User: The target is the DUF1828 domain-containing protein from Lapidilactobacillus dextrinicus.

Target sequence: MQTITKQTTIRWVKQRLKHGNFKQITLLTFKKDRQIIINDDDGLFSLDEQGYQQVSYTDLDQQAVIKLLKKLLVVEFPRSHTIYVQVIEK

Starting minibinder: NNAVPLTGAEERVLALFREIVAKYANPEDRETFSRIIEIIANSSKTRAQVIQRIRDAAGDIIDLLREEGKDAQARRYIRELERLVRGLQ

The predicted pose of the binder on its target:
Amino acid sequence: MQTITKQTTIRWVKQRLKHGNFKQITLLTFKKDRQIIINDDDGLFSLDEQGYQQVSYTDLDQQAVIKLLKKLLVVEFPRSHTIYVQVIEK
Amino acid sequence: NNAVPLTGAEERVLALFREIVAKYANPEDRETFSRIIEIIANSSKTRAQVIQRIRDAAGDIIDLLREEGKDAQARRYIRELERLVRGLQ
Repeated sequence: MQTITKQTTIRWVKQRLKHGNFKQITLLTFKKDRQIIINDDDGLFSLDEQGYQQVSYTDLDQQAVIKLLKKLLVVEFPRSHTIYVQVIEK
Repeated sequence: NNAVPLTGAEERVLALFREIVAKYANPEDRETFSRIIEIIANSSKTRAQVIQRIRDAAGDIIDLLREEGKDAQARRYIRELERLVRGLQ
């Protein structure tokens, strides 16, 4: 399972959104007890938050995904310096 | 509001979370954990969800103390938190 740092997560996700080279990105806490799932549905994104909050967000453009992800990393990954990443590619 | 009310024991744990966070967390972490505490208190729909969220937050708070080098200073808080959380289940 690939890892990225919390500090580089936003840049990493921006690159993936720009290239459109994934069906699903899953970001997991180090303990794998919480996760954020980003889906690409033909260029329109959804995000599933599964942690302290259990919320689904739909019809997101790239900028909305990034704005939302910045907010959710604070709440869901408060002490995670390393984030596990799973990518399902197109 | 469909949240389940906290028990006295659960309220005591959240009070301890608030005390630890106020005493040891930097301002950014204080804001984050205050929001997490409010989620637990106001948004949990089942008893099991309250308990699981409390366990998750306790782990994150203990990790905060260790990463900030405050775990020795806060040893009594950590011991009490672990005791109270164990008593929930």

All structures and binding effects here are computed predictions, not measurements.

The first variant changes binder Ile39 to Val. In helix 2, the isoleucine rests against target Tyr52 and Gln53. What happens?

Advisor: It is predicted to bind worse, and the model cannot place it reliably on the target. The shorter valine may fall short of that target loop. The starting design remains the parent.

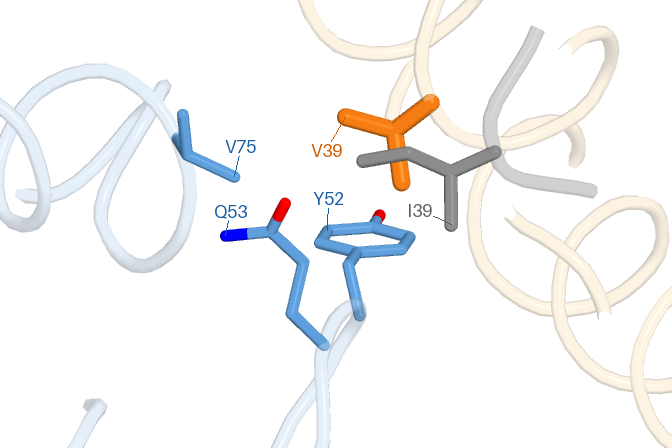
Ile39 to Val beside target Tyr52, Gln53 and Val75, with the old side chain gray, the new one orange and target residues blue. In every panel, a dashed line is a polar contact in that particular model; a bond that most other predictions lack is treated as absent in the text.

User: What about Arg35 to Tyr with Gln52 to Lys? Binder Arg35, in helix 2, only grazes target Gln53, Lys71 and Val75, and Gln52, in helix 3, has no lasting contact.

Advisor: This variant is predicted to bind far better and becomes the parent. Tyr35 lies against target Gln53 and Val75 and hydrogen-bonds to Gln53, while Lys52 hydrogen-bonds to the backbone of target Asp33. Binder Asp56 gains a salt bridge to target Arg34, and Glu68 loses one to target Arg79. Both edits plausibly put idle positions to work, but their shares cannot be separated.

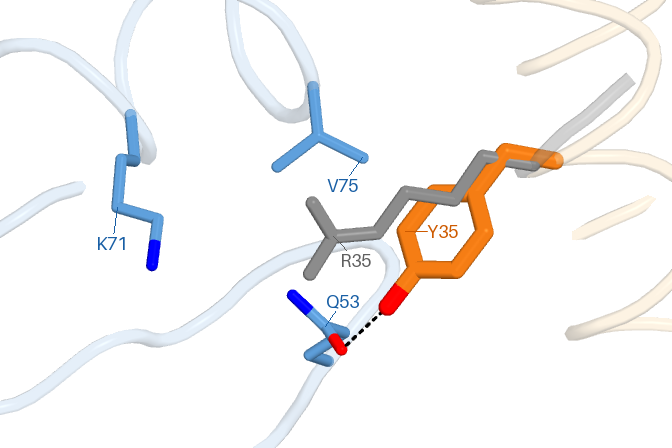
Arg35 to Tyr, with target Gln53, Lys71 and Val75.

User: And Asp56 to Phe, in helix 3? Besides pairing with target Arg34, the aspartate touches target Tyr52 and sits near the like charge of target Asp33.

Advisor: Binding is predicted to be better, so this is the new parent. The ring covers target Asp33, Arg34, Gly51 and Tyr52, and the backbone hydrogen bond to Tyr52 stays. Broader packing and relief from repulsion probably outweigh losing the salt bridge and the hydrogen bonds from binder Tyr35 and Lys52.

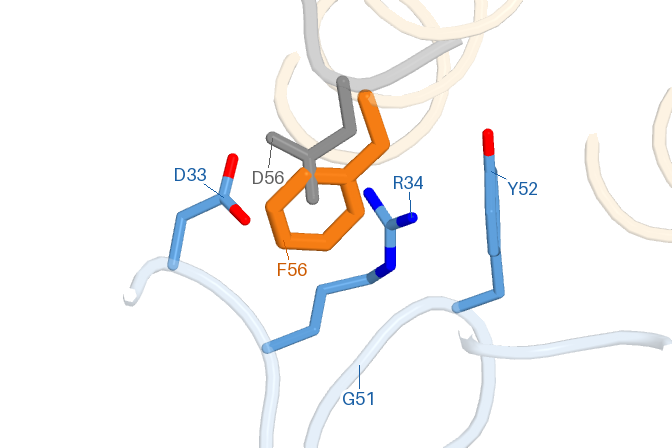
Asp56 to Phe, with target Asp33, Arg34, Gly51 and Tyr52.

User: Binder Ala22, in helix 1, has no stable contact with the target. What does Ala22 to Glu do?

Advisor: Predicted binding is about the same, and the parent stays. The glutamate finds no partner either, so the added charge probably lies too far away to matter.

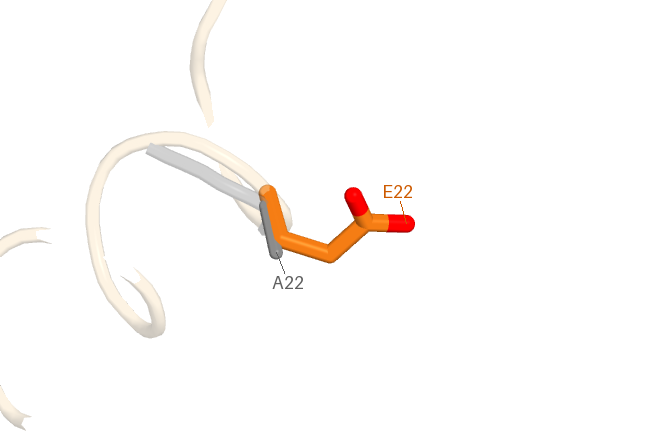
Ala22 to Glu, with no target residue near enough to draw.

User: How about Phe56 to Ile, replacing the ring that spans target Asp33, Arg34, Gly51 and Tyr52?

Advisor: That is predicted to bind far worse, so Phe56 stays. Isoleucine touches only Arg34 and Tyr52, and the backbone hydrogen bond disappears. Being hydrophobic seems insufficient here, since a compact, branched side chain cannot cover what a flat ring does.

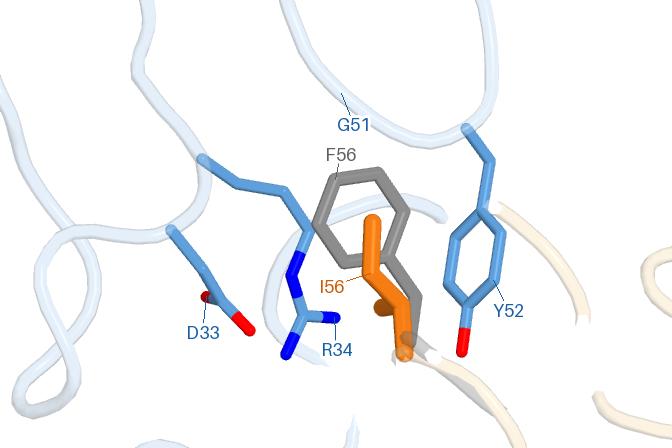
Phe56 to Ile, with target Asp33, Arg34, Gly51 and Tyr52.

User: Suppose Phe56 to Asn comes with Ala57 to Gly. Like the ring beside it, binder Ala57 touches target Tyr52 and hydrogen-bonds to it through its backbone.

Advisor: The pair is predicted to bind far worse and is dropped. Both backbone bonds survive, but Asn56 touches only Tyr52, and Gly57 has no side chain to pack. Lost surface and a more flexible helix could both contribute.

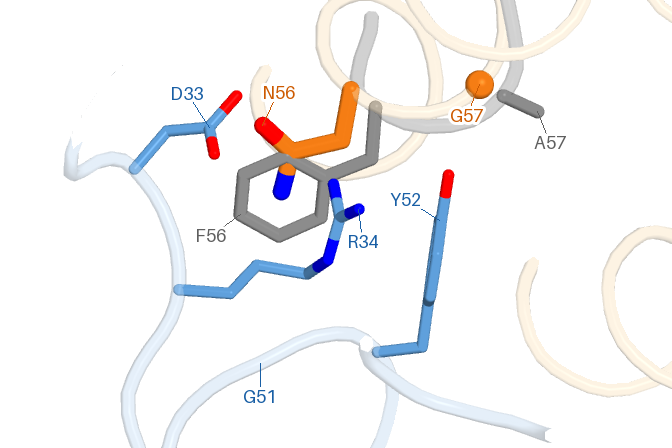
Phe56 to Asn and Ala57 to Gly, with target Asp33, Arg34, Gly51 and Tyr52.

User: Binder Asp60, in helix 3, forms a salt bridge with target Arg34, hydrogen-bonds to Tyr52 and touches Pro78. How does Asp60 to Leu fare?

Advisor: It is predicted to bind far worse, with no dependable bound arrangement, so Asp60 is kept. Leucine can make neither polar interaction, which likely leaves those target groups without a partner.

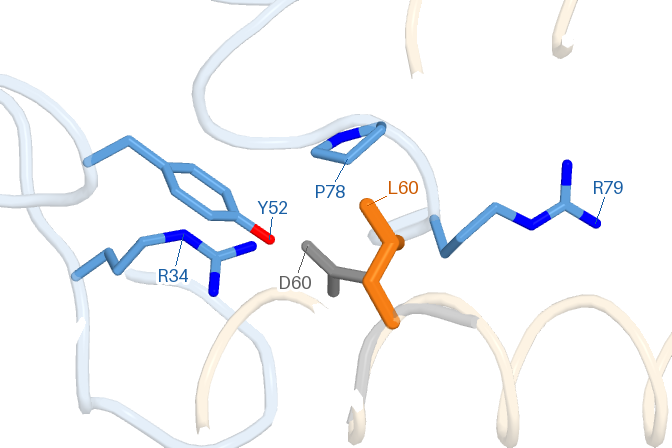
Asp60 to Leu, overlaid on the parent's pose, with target Arg34, Tyr52, Pro78 and Arg79.

User: What about Ile36 to Met? This helix 2 isoleucine leans on target Tyr52.

Advisor: The variant is predicted to bind far worse, and the parent stands. Methionine keeps Tyr52 and reaches target Val75, but binder Phe33 comes off target Pro78. The longer chain may disturb its neighbor's fit.

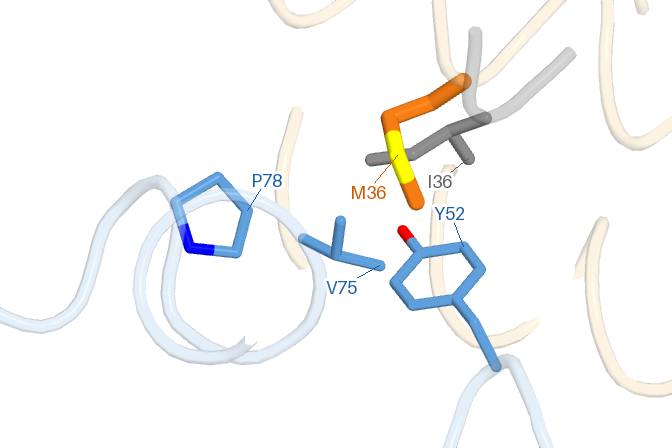
Ile36 to Met, with target Tyr52, Val75 and Pro78.

User: Binder Asp29, in helix 2, makes a salt bridge with target Arg79. What comes of Asp29 to Glu?

Advisor: This one is predicted to bind better and takes over as parent. The salt bridge persists, and binder Tyr35 regains its hydrogen bond to target Gln53, though binder Arg53 stops packing against target Tyr52. The extra methylene may let the charges meet with less strain.

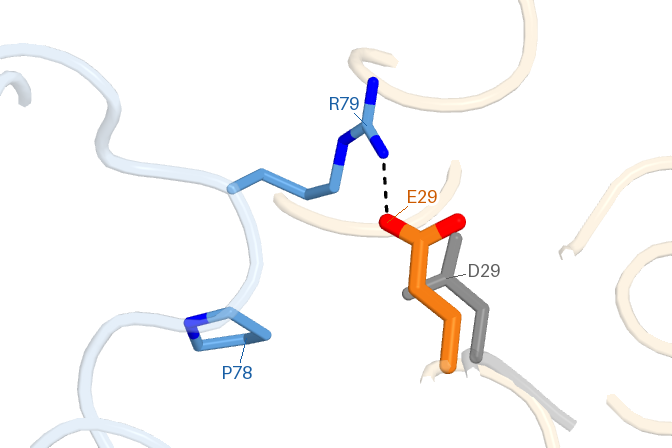
Asp29 to Glu, with target Pro78 and Arg79.

User: And Phe33 to Tyr with Leu64 to Ile? Binder Phe33, in helix 2, touches target Pro78, and Leu64, in helix 3, lies along target Arg79.

Advisor: Together they are predicted to bind far worse, and neither is kept. Each holds its contact, but binder Ala57 loses its packing against target Tyr52, Asp60 leaves target Pro78, and Glu67 loses a hydrogen bond to target His81. The added hydroxyl or the altered branching may shift helix 3.

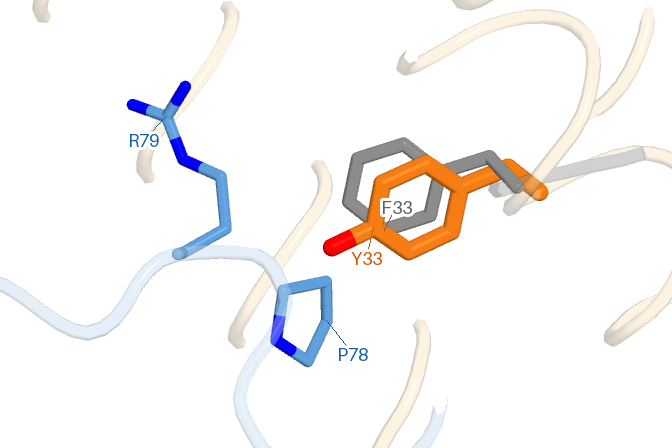
Phe33 to Tyr, with target Pro78 and Arg79.

User: What does Ala57 to Val do on its own, where the alanine meets target Tyr52?

Advisor: Binding is predicted to be far worse, so Ala57 stays. Valine keeps both the packing and the backbone hydrogen bond, so the contacts do not explain the drop. Branching so near the backbone may suit this helical position poorly.

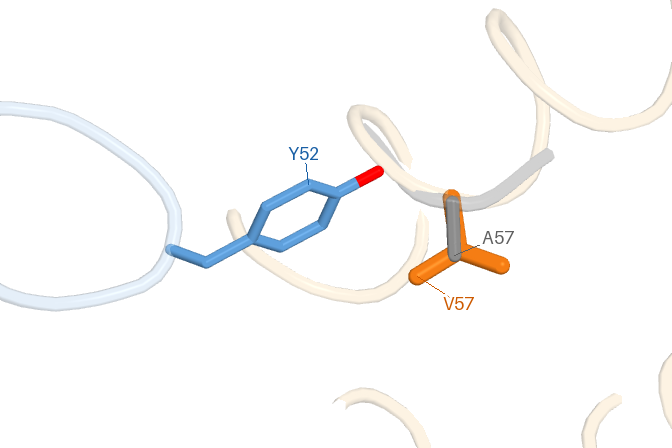
Ala57 to Val, with target Tyr52.

User: How does Ile36 to Met fare now that the parent carries Glu29? The isoleucine still sits against target Tyr52.

Advisor: Again it is predicted to bind far worse and is set aside. Met36 touches target Tyr52, Val75 and Pro78, while binder Phe33 once more loses Pro78. The repeat suggests that methionine crowds the ring out, and that touching more residues need not mean fitting better.

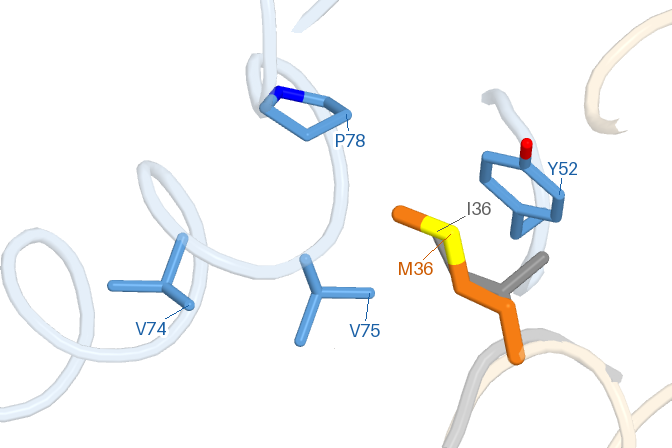
Ile36 to Met, with target Tyr52, Val74, Val75 and Pro78.

User: Binder Arg53, in helix 3, hydrogen-bonds to the backbone of target Tyr52. What about Arg53 to Ala?

Advisor: It is predicted to bind worse, so the arginine remains. Alanine hardly reaches Tyr52. Binder Lys45 bonds to that backbone instead, but Tyr35 loses its bond to target Gln53, and Glu68 its salt bridge to target Arg79, which the parent has regained. Arginine probably helps hold the loop in position.

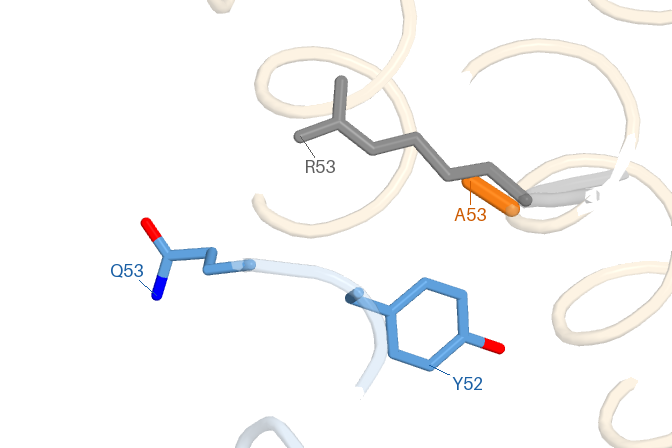
Arg53 to Ala, with target Tyr52 and Gln53.

User: And Gln49 to Lys? This helix 3 glutamine hydrogen-bonds to target Gln54 in the starting design but has no regular partner in the parent.

Advisor: Predicted binding is essentially unchanged, and the parent stays. Lysine only brushes Gln54, so the position appears peripheral.

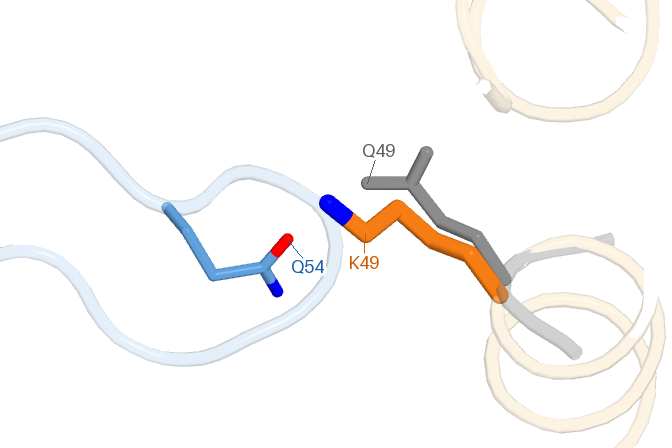
Gln49 to Lys, with target Gln54.

User: What about Tyr35 to Val with Asp63 to Ser? Binder Tyr35 bonds to target Gln53 and rests on Val75. Asp63, in helix 3, pairs with target Lys31 and touches Arg79.

Advisor: This variant is predicted to bind far worse and is not carried forward. Val35 loses the hydrogen bond and scarcely meets Val75. Ser63 still touches Arg79 but gives up the Lys31 salt bridge, and binder Glu68 loses its bridge to Arg79. Either edit, or both, could be responsible.

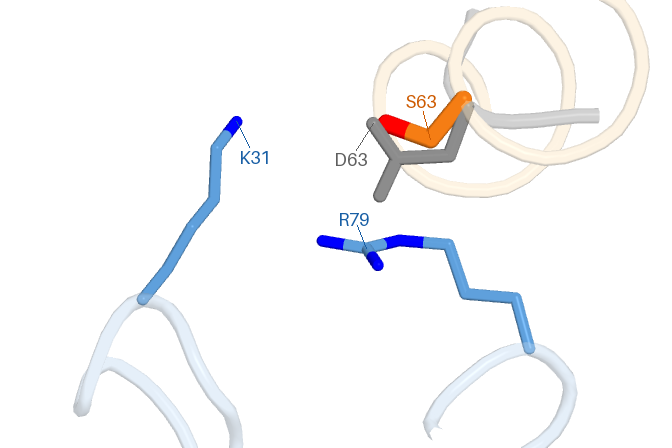
Asp63 to Ser, with target Lys31 and Arg79.

User: What happens with Ala57 to Met, at that same contact with target Tyr52?

Advisor: It is predicted to bind about as well as the parent, which keeps Ala57. Methionine preserves the packing and the backbone bond. Since this larger residue is tolerated, valine's problem is probably its branching rather than its size.

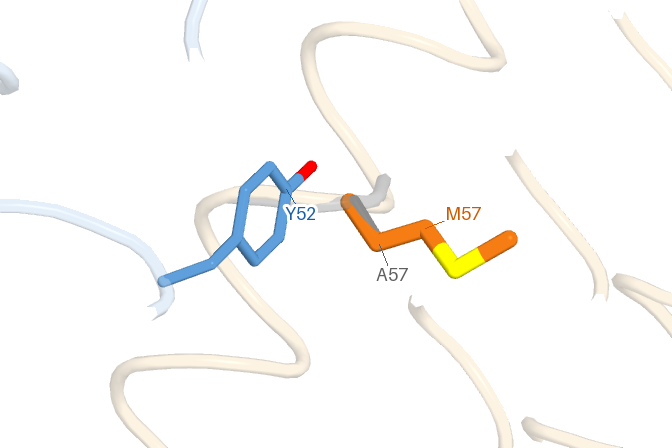
Ala57 to Met, with target Tyr52.

User: And Glu29 to Arg, where the glutamate pairs with target Arg79?

Advisor: The reversal is predicted to bind far worse, so Glu29 stays. Arg29 hydrogen-bonds to the backbone of target Pro78, but the salt bridge to Arg79 is gone, as is the one from binder Glu68. A positive charge beside Arg79 likely turns attraction into repulsion.

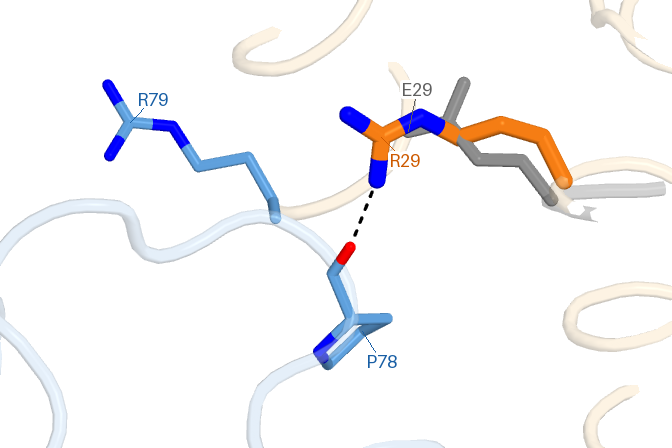
Glu29 to Arg, with target Pro78 and Arg79.

User: Which design is best overall, and what does this target want from a binder?

Advisor: The best carries Arg35 to Tyr, Gln52 to Lys, Asp56 to Phe and Asp29 to Glu. It is predicted to bind far better than the starting design, with a confidently modeled interface.

Final sequence: NNAVPLTGAEERVLALFREIVAKYANPEERETFSYIIEIIANSSKTRAQVIKRIRFAAGDIIDLLREEGKDAQARRYIRELERLVRGLQ

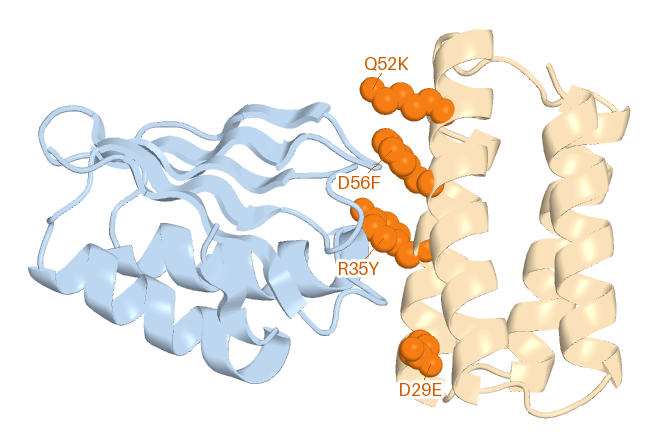
The final complex, with the target pale blue, the binder pale orange and side chains that differ from the start as orange spheres.

The predictions favor close packing by binder helices 2 and 3 around the target's Tyr52 loop. That means an aromatic ring at binder position 56, isoleucine at 36 and 39, alanine or methionine at 57, and Arg53 bonding to the loop's backbone. Binder Phe33 against target Pro78, Tyr35 against target Gln53 and Val75, and Leu64 along target Arg79 extend the surface, though these are only changed in paired edits.

They also favor acids facing the target's basic residues: binder Asp60 at Arg34, and Glu29, preferred over aspartate, at Arg79. Binder Glu67 and Glu68 also pair with Arg79, and Asp63 with Lys31, although their individual worth is untested. Binder positions 22 and 49 tolerate the charges tried.

The predictions argue against a positive charge at binder position 29, leucine at 60, methionine at 36, shorter side chains at 39 or 53, and branching next to the backbone at 56 or 57.